Scientist: The target is the bifunctional adenosylcobinamide kinase/adenosylcobinamide-phosphate guanylyltransferase of Metabacillus fastidiosus: MHFVCGGAFQGKKKWVKSFYKLDDEQCRCFNGYSELVFPDLSSCNGIVIIEGIEMMIQSFGSVNARQEFRSILEQWMDWILSSVQNKLIIIGCEIGMGIVPLEKENRVWRDIVGWCYQDIAARASRVDKVWCGLAERLK

The starting binder is an antibody Fv, numbered sequentially along each chain: VH: EVQLVQSGAEVKKPGASVKVSCKASGYIFIYYYIHWVRQAPGQGLEWIGGILALVDTTVYRRKFQGRVTMTADTSTSTVYMELSSLRSEDTAVYYCARLNLGIGFNVWGQGTLVTVSS VL: DVQVTQSPSSLSASVGDRVTITCRSSQSLRTLNKRNPLSWYLHKPGKAPQLLIYEASNRASGVPDRFSGSGSGTDFTLTISSLQPEDFATYYCMQYYSRPITFGQGTKVEIK

The two are predicted to dock like this:
Amino acid sequence: MHFVCGGAFQGKKKWVKSFYKLDDEQCRCFNGYSELVFPDLSSCNGIVIIEGIEMMIQSFGSVNARQEFRSILEQWMDWILSSVQNKLIIIGCEIGMGIVPLEKENRVWRDIVGWCYQDIAARASRVDKVWCGLAERLK
Amino acid sequence: EVQLVQSGAEVKKPGASVKVSCKASGYIFIYYYIHWVRQAPGQGLEWIGGILALVDTTVYRRKFQGRVTMTADTSTSTVYMELSSLRSEDTAVYYCARLNLGIGFNVWGQGTLVTVSS
Amino acid sequence: DVQVTQSPSSLSASVGDRVTITCRSSQSLRTLNKRNPLSWYLHKPGKAPQLLIYEASNRASGVPDRFSGSGSGTDFTLTISSLQPEDFATYYCMQYYSRPITFGQGTKVEIK
């Protein structure tokens, strides 16, 4: 599993496609800015890109959100292990850098995203941060 | 304290355009979708589309693709919906609403009546 | 596209009656994390829609206990246990599982 993070408009997806030398037909892409739910990967084969993971995480309430996300990660990791052809790339936007939200729901979402990103990074074989189209490998 | 305040009613002729504003307050504007939903007289609620300022992304219902444009001004926390090539069937009350994916539309604007008549 | 269909289209009821409205989805709304992104709204003329129920069964903040939601997958129910004068309105279900977001056609609850 490869986790790619960075701020909005940093070219994360473009960098991923260049790094893996993919065109639009060589991968299955799930867009969290368009999709409303976490994807079920069981019918997929090959390379999967999930972008906008922070928006999919917005579907959680405050109670048990981290454990719910860990359960999803376990299902995705099982999918990765089911075939040597399966590769998962997760792209996430950094949230709440220096901003203190007034609304309780927004504060909770920011904290949950941070915890979920830690759980992604812990399970990933590779982590990159992209800034201005340039990647820094962190793991 | 989360609020959405819309611009006032509009009267337009067929073929014209209308631009409705929705000013958000009480939360961090860029982190939530603002969607537009309309109700024509005697009809149900109809989703039009939405905008997320965080990544400058819009989604439109296919029926409105090519006629609707949504923009966001982060400096004023305001979303605009522009509908072009107006027809009489576009007469409706237009609502903006904030989407929370865990809840749905929990905050709504007051609505804007758009009347299209010759 | 996911369609949601309400039943009935309208009903007449008296104050104190138990009212049941159903919503059927064209496909299962159950997510990978076992949620059902279906919500119920109350709508009165001249007012914005009001969220009543989210995730099929959770009552929104400030909504009276007489409103309850149930169901999963394809079949969902809104129940008003004892109808009050302020409950005469049009009710909508909405799926937010996939885009386009779709509403049911509405159920008008009228006084009889």
């Amino acid at each position: 599993m490869h986790f790619v993070c960075g701020g909005a408009f940093q070219g994360k997806k473009k960098w991923v496609k260049s790094f893996y030398k993919l065109d639009d037909e060589q991968c299955r892409c799930f867009n969290g800015y368009s999709e409303l739910v976490f994807p079920d990967l069981s019918s997929c084969n090959g390379i999967v890109i999930i972008e906008g993971i922070e928006m999919m995480i917005q579907s959680f309430g405050s109670v048990n959100a981290r454990q719910e996300f860990r359960s999803i990660l376990e299902q995705w990791m099982d999918w990765i292990l089911s075939s040597v052809q399966n590769k998962l790339i997760i792209i996430g936007c950094e949230i709440g850098m220096g901003i203190v939200p007034l609304e309780k729901e927004n504060r909770v979402w920011r904290d949950i995203v941070g915890w979920c990103y830690q759980d992604i990074a812990a399970r990933a074989s590779r982590v990159d941060k992209v800034w201005c189209g340039l990647a820094e490998r962190l793991k | 304290e989360v609020q959405l305040v819309q611009s006032g009613a509009e009267v337009k002729k067929p073929g014209a355009s209308v631009k409705v504003s929705c000013k958000a307050s009480g939360y961090i504007f860029i982190y939530y979708y603002i969607h537009w939903v309309r109700q024509a007289p005697g009809q149900g609620l109809e989703w039009i589309g939405g905008i997320l300022a965080l990544v400058d992304t819009t989604v439109y219902r296919r029926k409105f693709q090519g006629r609707v444009t949504m923009t966001a001004d982060t400096s004023t926390s305001t979303v605009y919906m522009e509908l072009s090539s107006l027809r009489s069937e576009d007469t409706a009350v237009y609502y903006c609403a904030r989407l929370n994916l865990g809840i749905g539309f929990n905050v709504w604007g007051q609505g804007t009546l758009v009347t299209v008549s010759s | 596209d996911v369609q949601v269909t309400q039943s009935p289209s309208s009903l007449s009821a008296s104050v104190g009656d138990r009212v049941t409205i159903t919503c059927r989805s064209s496909q299962s709304l159950r997510t990978l994390n076992k949620r059902n992104p279906l919500s119920w709204y109350l709508h009165k003329p001249g007012k914005a829609p009001q969220l009543l129920i989210y995730e099929a069964s959770n009552r929104a903040s400030g909504v009276p206990d007489r409103f309850s939601g149930s169901g999963s997958g394809t079949d969902f129910t809104l129940t008003i246990s004892s109808l009050q004068p302020e409950d005469f309105a049009t009710y909508y279900c909405m799926q937010y599982y996939s885009r386009p977001i779709t509403f049911g056609q509405g159920t008008k609850v009228e006084i009889k």

How does it sit?

Colleague: All structures and binding effects here are computed, and only experiments could confirm them. The heavy chain covers target Y33, M55 and Q58, with heavy-chain R98 pairing with target E103 and E105. The light chain follows the target's S34 to D40 loop and reaches its helical E68 and I72. This design is our initial reference.

Scientist: What does the first step, heavy-chain I103R + light-chain T31M, do?

Colleague: The isoleucine grazes target E105, and the threonine rests on target V37. The pair is expected to hurt and is dropped. Arginine gains a salt bridge to target E105 and methionine keeps the valine contact, but light-chain N33 loses its hydrogen bond to target E68, which may outweigh the gain.

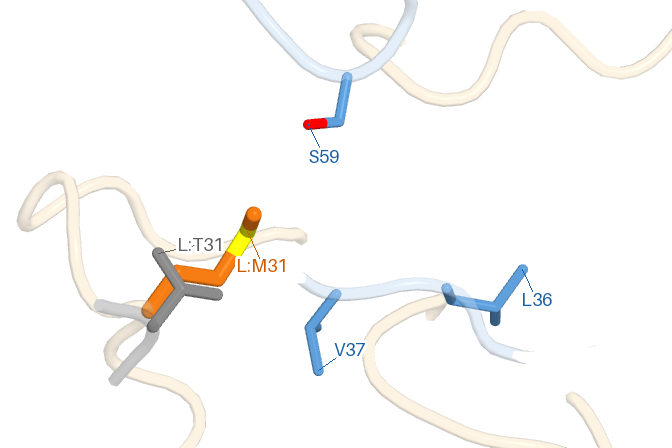
Light-chain T31M beside target V37, with the old side chain gray, the new one orange and target residues blue. These views use one predicted model apiece and draw its polar contacts as dashes; the description keeps to bonds found in a majority of the models.

Scientist: And light-chain N33F + R99T?

Colleague: The asparagine hydrogen-bonds to target E68 and touches I72; the arginine bonds to target S34's backbone and lies against L36. The predicted loss is large. No reliable pose emerges, so contacts cannot tell us which mutation is responsible.

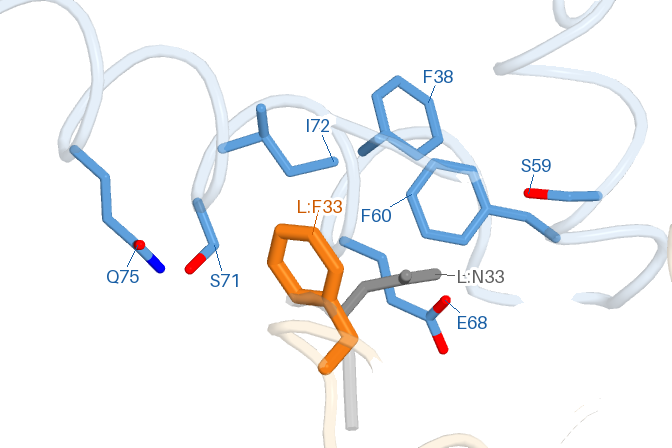
Light-chain N33F near target F60, E68 and I72.

Scientist: What about heavy-chain Y31H?

Colleague: The tyrosine touches target I95 and W109 and hydrogen-bonds with Q58 and G96. Predicted binding is essentially unchanged, so the reference stays. Histidine keeps the target W109 contact and bonds to target N106, perhaps an even trade.

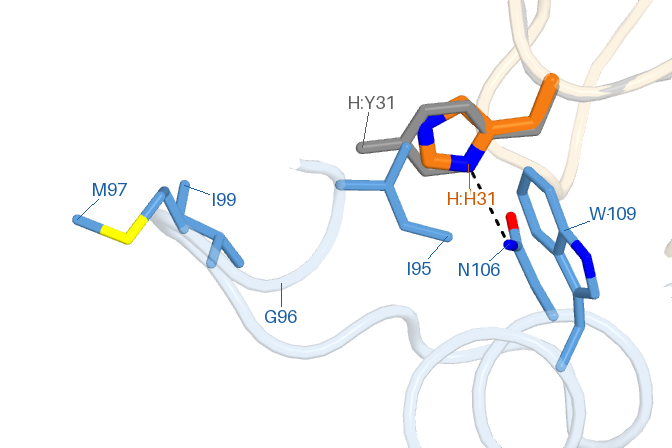
Heavy-chain Y31H among target I95, G96, N106 and W109.

Scientist: And light-chain Y97H?

Colleague: This tyrosine leans on target V37. The mutation is expected to be neutral and is not kept. Histidine makes the same contact, so a smaller ring apparently suffices.

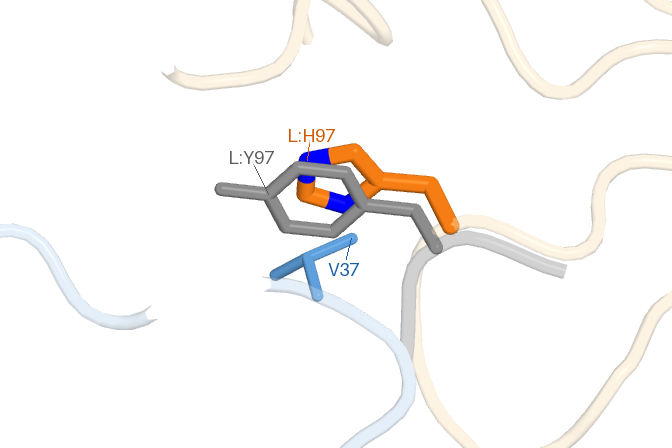
Light-chain Y97H beside target V37.

Scientist: How does light-chain S98A fare?

Colleague: The serine only brushes target L36. No real change is predicted, and serine stays. Alanine is just as peripheral, which probably explains it.

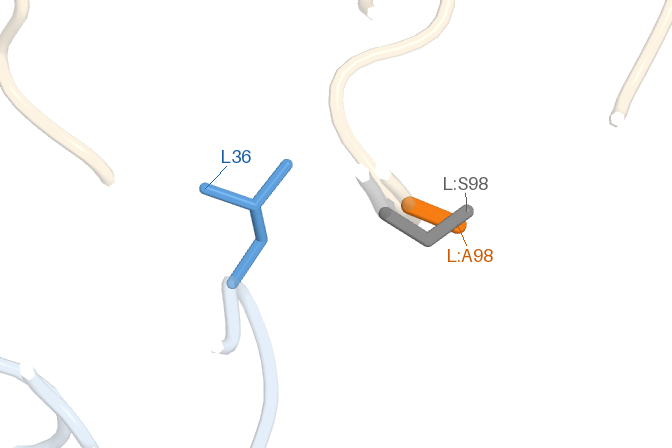
Light-chain S98A near target L36.

Scientist: What happens with heavy-chain Y33E?

Colleague: The tyrosine lies against the target's own Y33 and hydrogen-bonds to its backbone. Glutamate is expected to hurt badly. The complex has no dependable pose, but a charged side chain plausibly cannot replace the ring's packing.

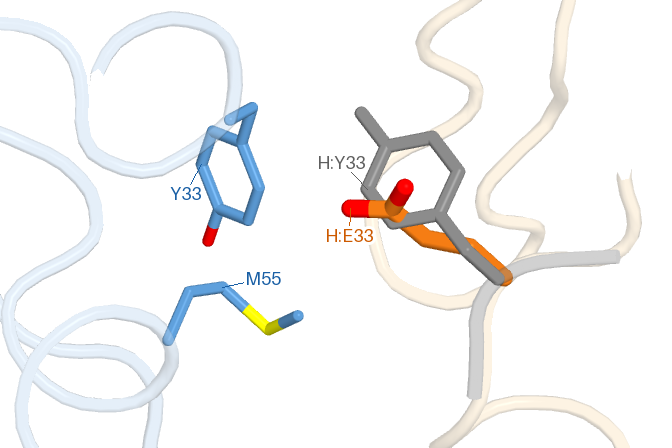
Heavy-chain Y33E beside target Y33 and M55.

Scientist: And light-chain R99F?

Colleague: That arginine contacts target S34 and L36, bonding to the serine's backbone. This is a predicted gain and becomes the reference. Phenylalanine gives up the bond but touches both residues, while heavy-chain L101 reaches target M55. Nonpolar packing may matter more here than the hydrogen bond.

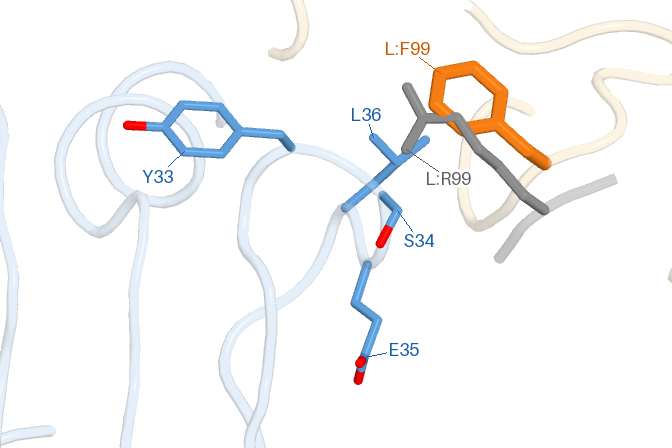
Light-chain R99F against target S34 and L36.

Scientist: From there, what about light-chain N33Y + R35K?

Colleague: Both original residues touch target F60 and engage E68, asparagine by hydrogen bond and arginine by salt bridge. The step brings a predicted loss. Lysine keeps the bridge, while tyrosine adds contacts with target F38 and S59 but drops the E68 bond, a possible cause.

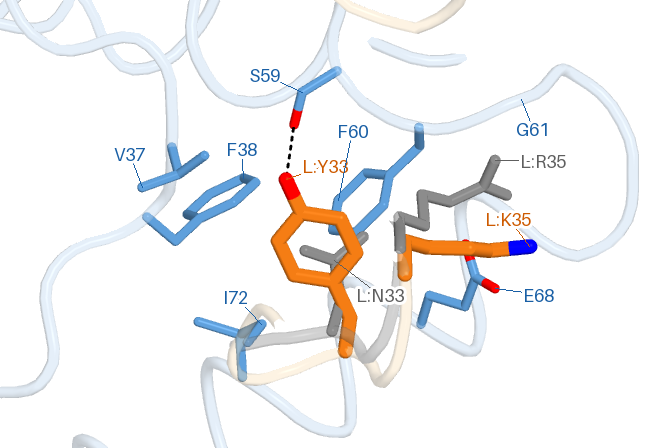
Light-chain N33Y + R35K near target F38, S59, F60 and E68.

Scientist: And heavy-chain I103H + light-chain N33F?

Colleague: The isoleucine skims target E105; the asparagine sits against target F60 and I72, bonded to E68. Together the mutations are expected to hurt severely. Histidine stays marginal, and phenylalanine keeps the packing without the bond. Heavy-chain L101 and G102 also lose contacts with target Q58, so the damage may involve both chains.

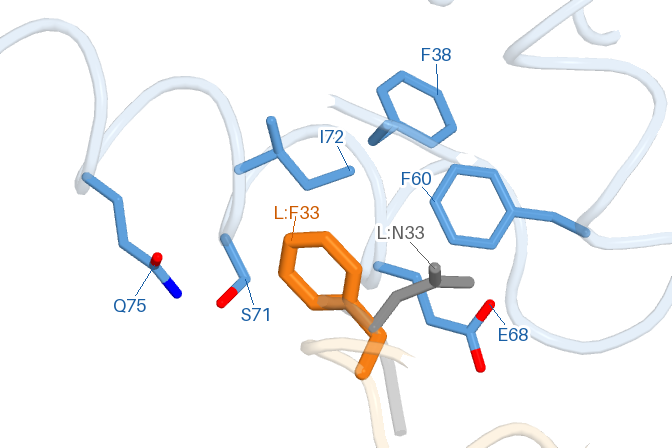
Light-chain N33F among target F38, F60, E68 and I72.

Scientist: What of heavy-chain Y32T + light-chain F99Y?

Colleague: The heavy-chain tyrosine touches target Q58 and bonds to target N106's backbone; the phenylalanine covers target S34 and L36. The prediction is about level, leaving the reference in place. Threonine makes little contact, but the new tyrosine preserves the light-chain packing. Heavy-chain Y33 picks up target G32 and M55, possibly compensating.

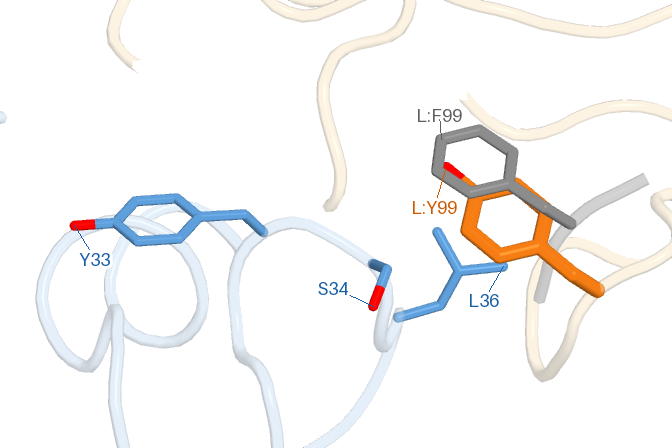
Light-chain F99Y beside target S34 and L36.

Scientist: And heavy-chain Y32H + light-chain Y97M?

Colleague: The first tyrosine meets target Q58 and N106, the second target V37. A loss is predicted. Histidine bonds to target N106 but leaves Q58, and methionine retains the valine contact. Hydrogen bonds to target E68 and E105 disappear elsewhere, which may contribute.

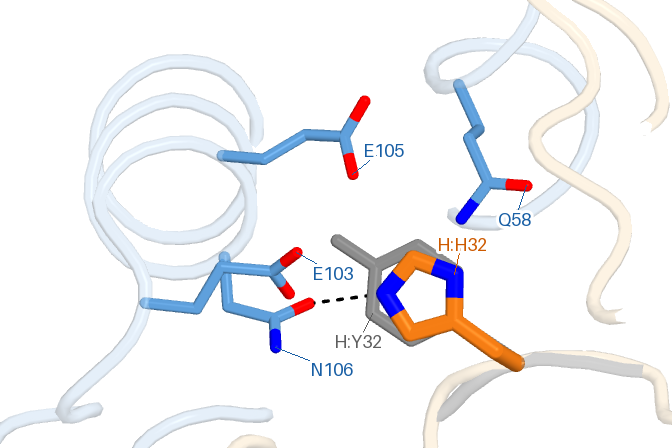
Heavy-chain Y32H near target Q58, E105 and N106.

Scientist: How about heavy-chain N106R + light-chain R35T?

Colleague: The asparagine hydrogen-bonds to target E105, and the light-chain arginine pairs with target E68 while touching F60. This step is expected to hurt. The new arginine hardly reaches target E105 and threonine holds no stable contact, so the likely cost is weaker engagement of both glutamates.

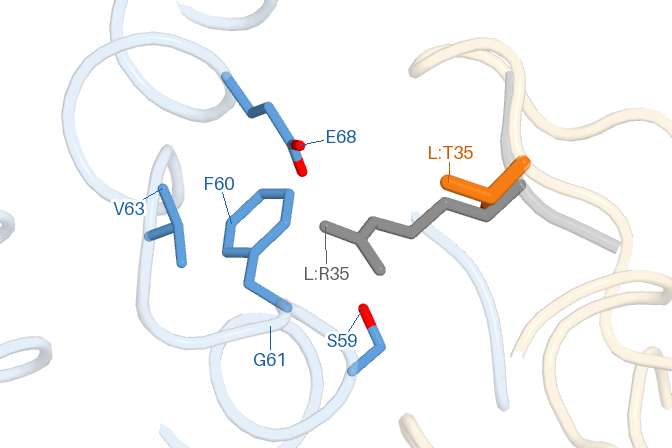
Light-chain R35T near target F60 and E68.

Scientist: And heavy-chain L52P + light-chain N33Y?

Colleague: The leucine rests on target Y33 and M55; the asparagine contacts target F60, E68 and I72. The result is a large predicted loss, with no trustworthy pose to inspect. Proline might distort its loop, but its effect cannot be separated from tyrosine's.

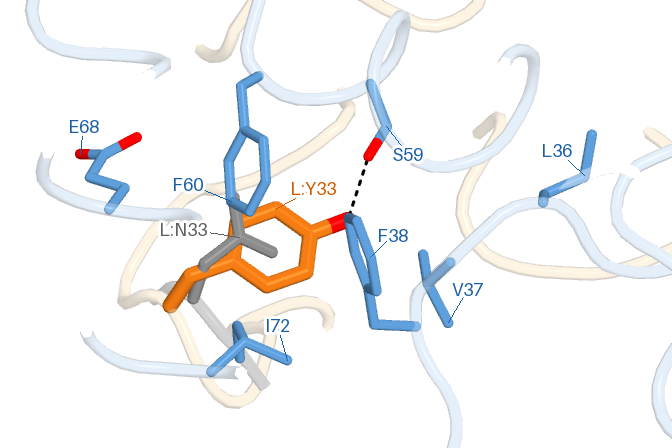
Light-chain N33Y near target F38, F60, E68 and I72.

Scientist: What does heavy-chain V55Y do?

Colleague: The valine touches target Y33. Tyrosine is expected to hurt. It keeps that contact and reaches target A8, but heavy-chain D56 and L101 lose target F9 and M55 respectively. The extra bulk may shift the surrounding interface.

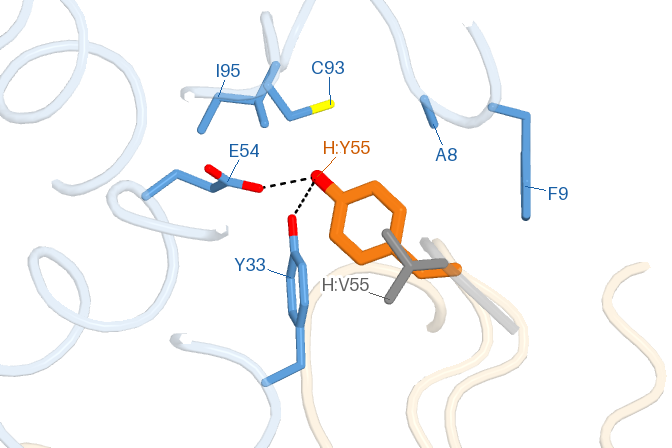
Heavy-chain V55Y beside target A8, F9 and Y33.

Scientist: And light-chain L32R?

Colleague: The leucine lies against target D40. The mutation gives a predicted loss. Arginine forms a salt bridge with that aspartate, but heavy-chain Y31 loses its bond to target Q58, and light-chain T31 leaves target V37. The charge pair apparently does not repay those costs.

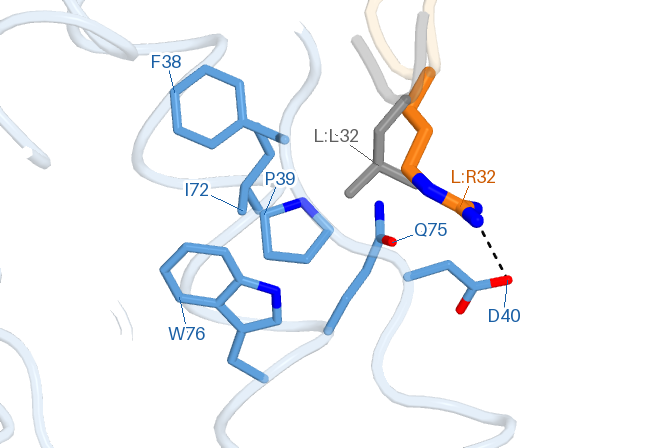
Light-chain L32R near target F38, D40 and I72.

Scientist: What about heavy-chain Y33W + light-chain L32I?

Colleague: The tyrosine bonds to target Y33's backbone, and the leucine touches target D40. The pair is expected to help and becomes the reference. Tryptophan lies against target Y33, while isoleucine nestles among target F38, P39, D40 and I72. Better nonpolar fit is plausible, though neither mutation can be credited alone.

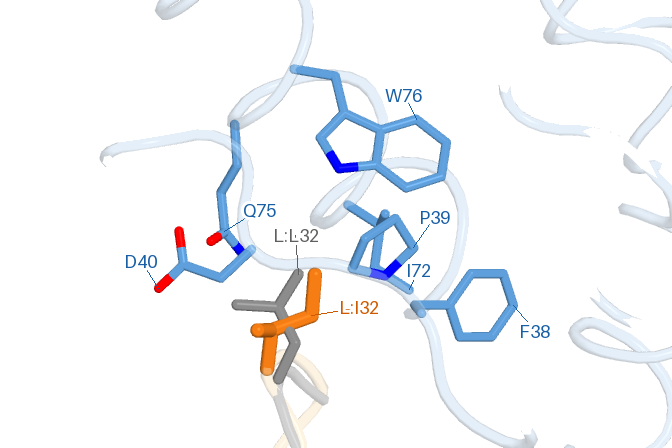
Light-chain L32I among target F38, P39, D40 and I72.

Scientist: And heavy-chain N100H + L101R?

Colleague: The asparagine bonds to target E105; the leucine contacts target L36, M55, Q58 and S59. A gain is predicted, and both mutations are kept. Histidine rests on target S59. Arginine retains much of the packing and hydrogen-bonds to the backbones of target G32, Y33, E35 and M55. Its long stem and donor-rich tip probably suit those carbonyls, although histidine's share is unknown.

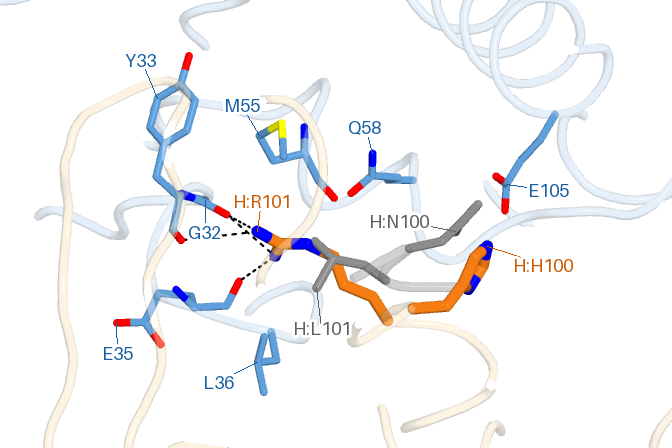
Heavy-chain N100H + L101R near target G32, Y33, E35, M55 and E105.

Scientist: Which design is best overall?

Colleague: The one carrying heavy-chain Y33W + N100H + L101R and light-chain L32I + R99F, a large predicted gain over the start with a confidently modelled interface: VH: EVQLVQSGAEVKKPGASVKVSCKASGYIFIYYWIHWVRQAPGQGLEWIGGILALVDTTVYRRKFQGRVTMTADTSTSTVYMELSSLRSEDTAVYYCARLHRGIGFNVWGQGTLVTVSS VL: DVQVTQSPSSLSASVGDRVTITCRSSQSLRTINKRNPLSWYLHKPGKAPQLLIYEASNRASGVPDRFSGSGSGTDFTLTISSLQPEDFATYYCMQYYSFPITFGQGTKVEIK

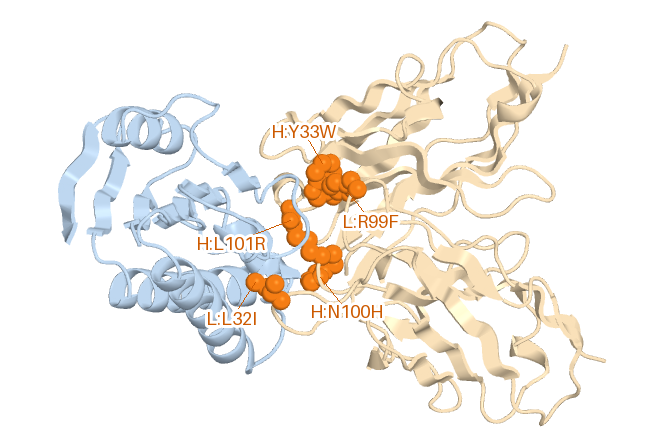
The final complex, with the target pale blue, the binder pale orange and side chains that differ from the start as orange spheres.

Scientist: So what does this target want from a binder?

Colleague: The predictions favor close coverage of its G32 to D40 loop. That means aromatic rings at heavy-chain 33 and light-chain 99, with isoleucine at light-chain 32 accompanying the heavy-chain tryptophan. It also means arginine at heavy-chain 101, alongside histidine at 100, reaching the target's backbone. They favor keeping polar partners for the glutamates too: light-chain N33 and R35 for target E68, and heavy-chain R98, never varied, for target E105.

They disfavor glutamate at heavy-chain 33, bulky tyrosine at heavy-chain 55 and arginine at light-chain 32. Every step placing an aromatic ring at light-chain 33 is a predicted loss, though always with another mutation present. An added salt bridge is not enough for a predicted gain when existing contacts slip elsewhere.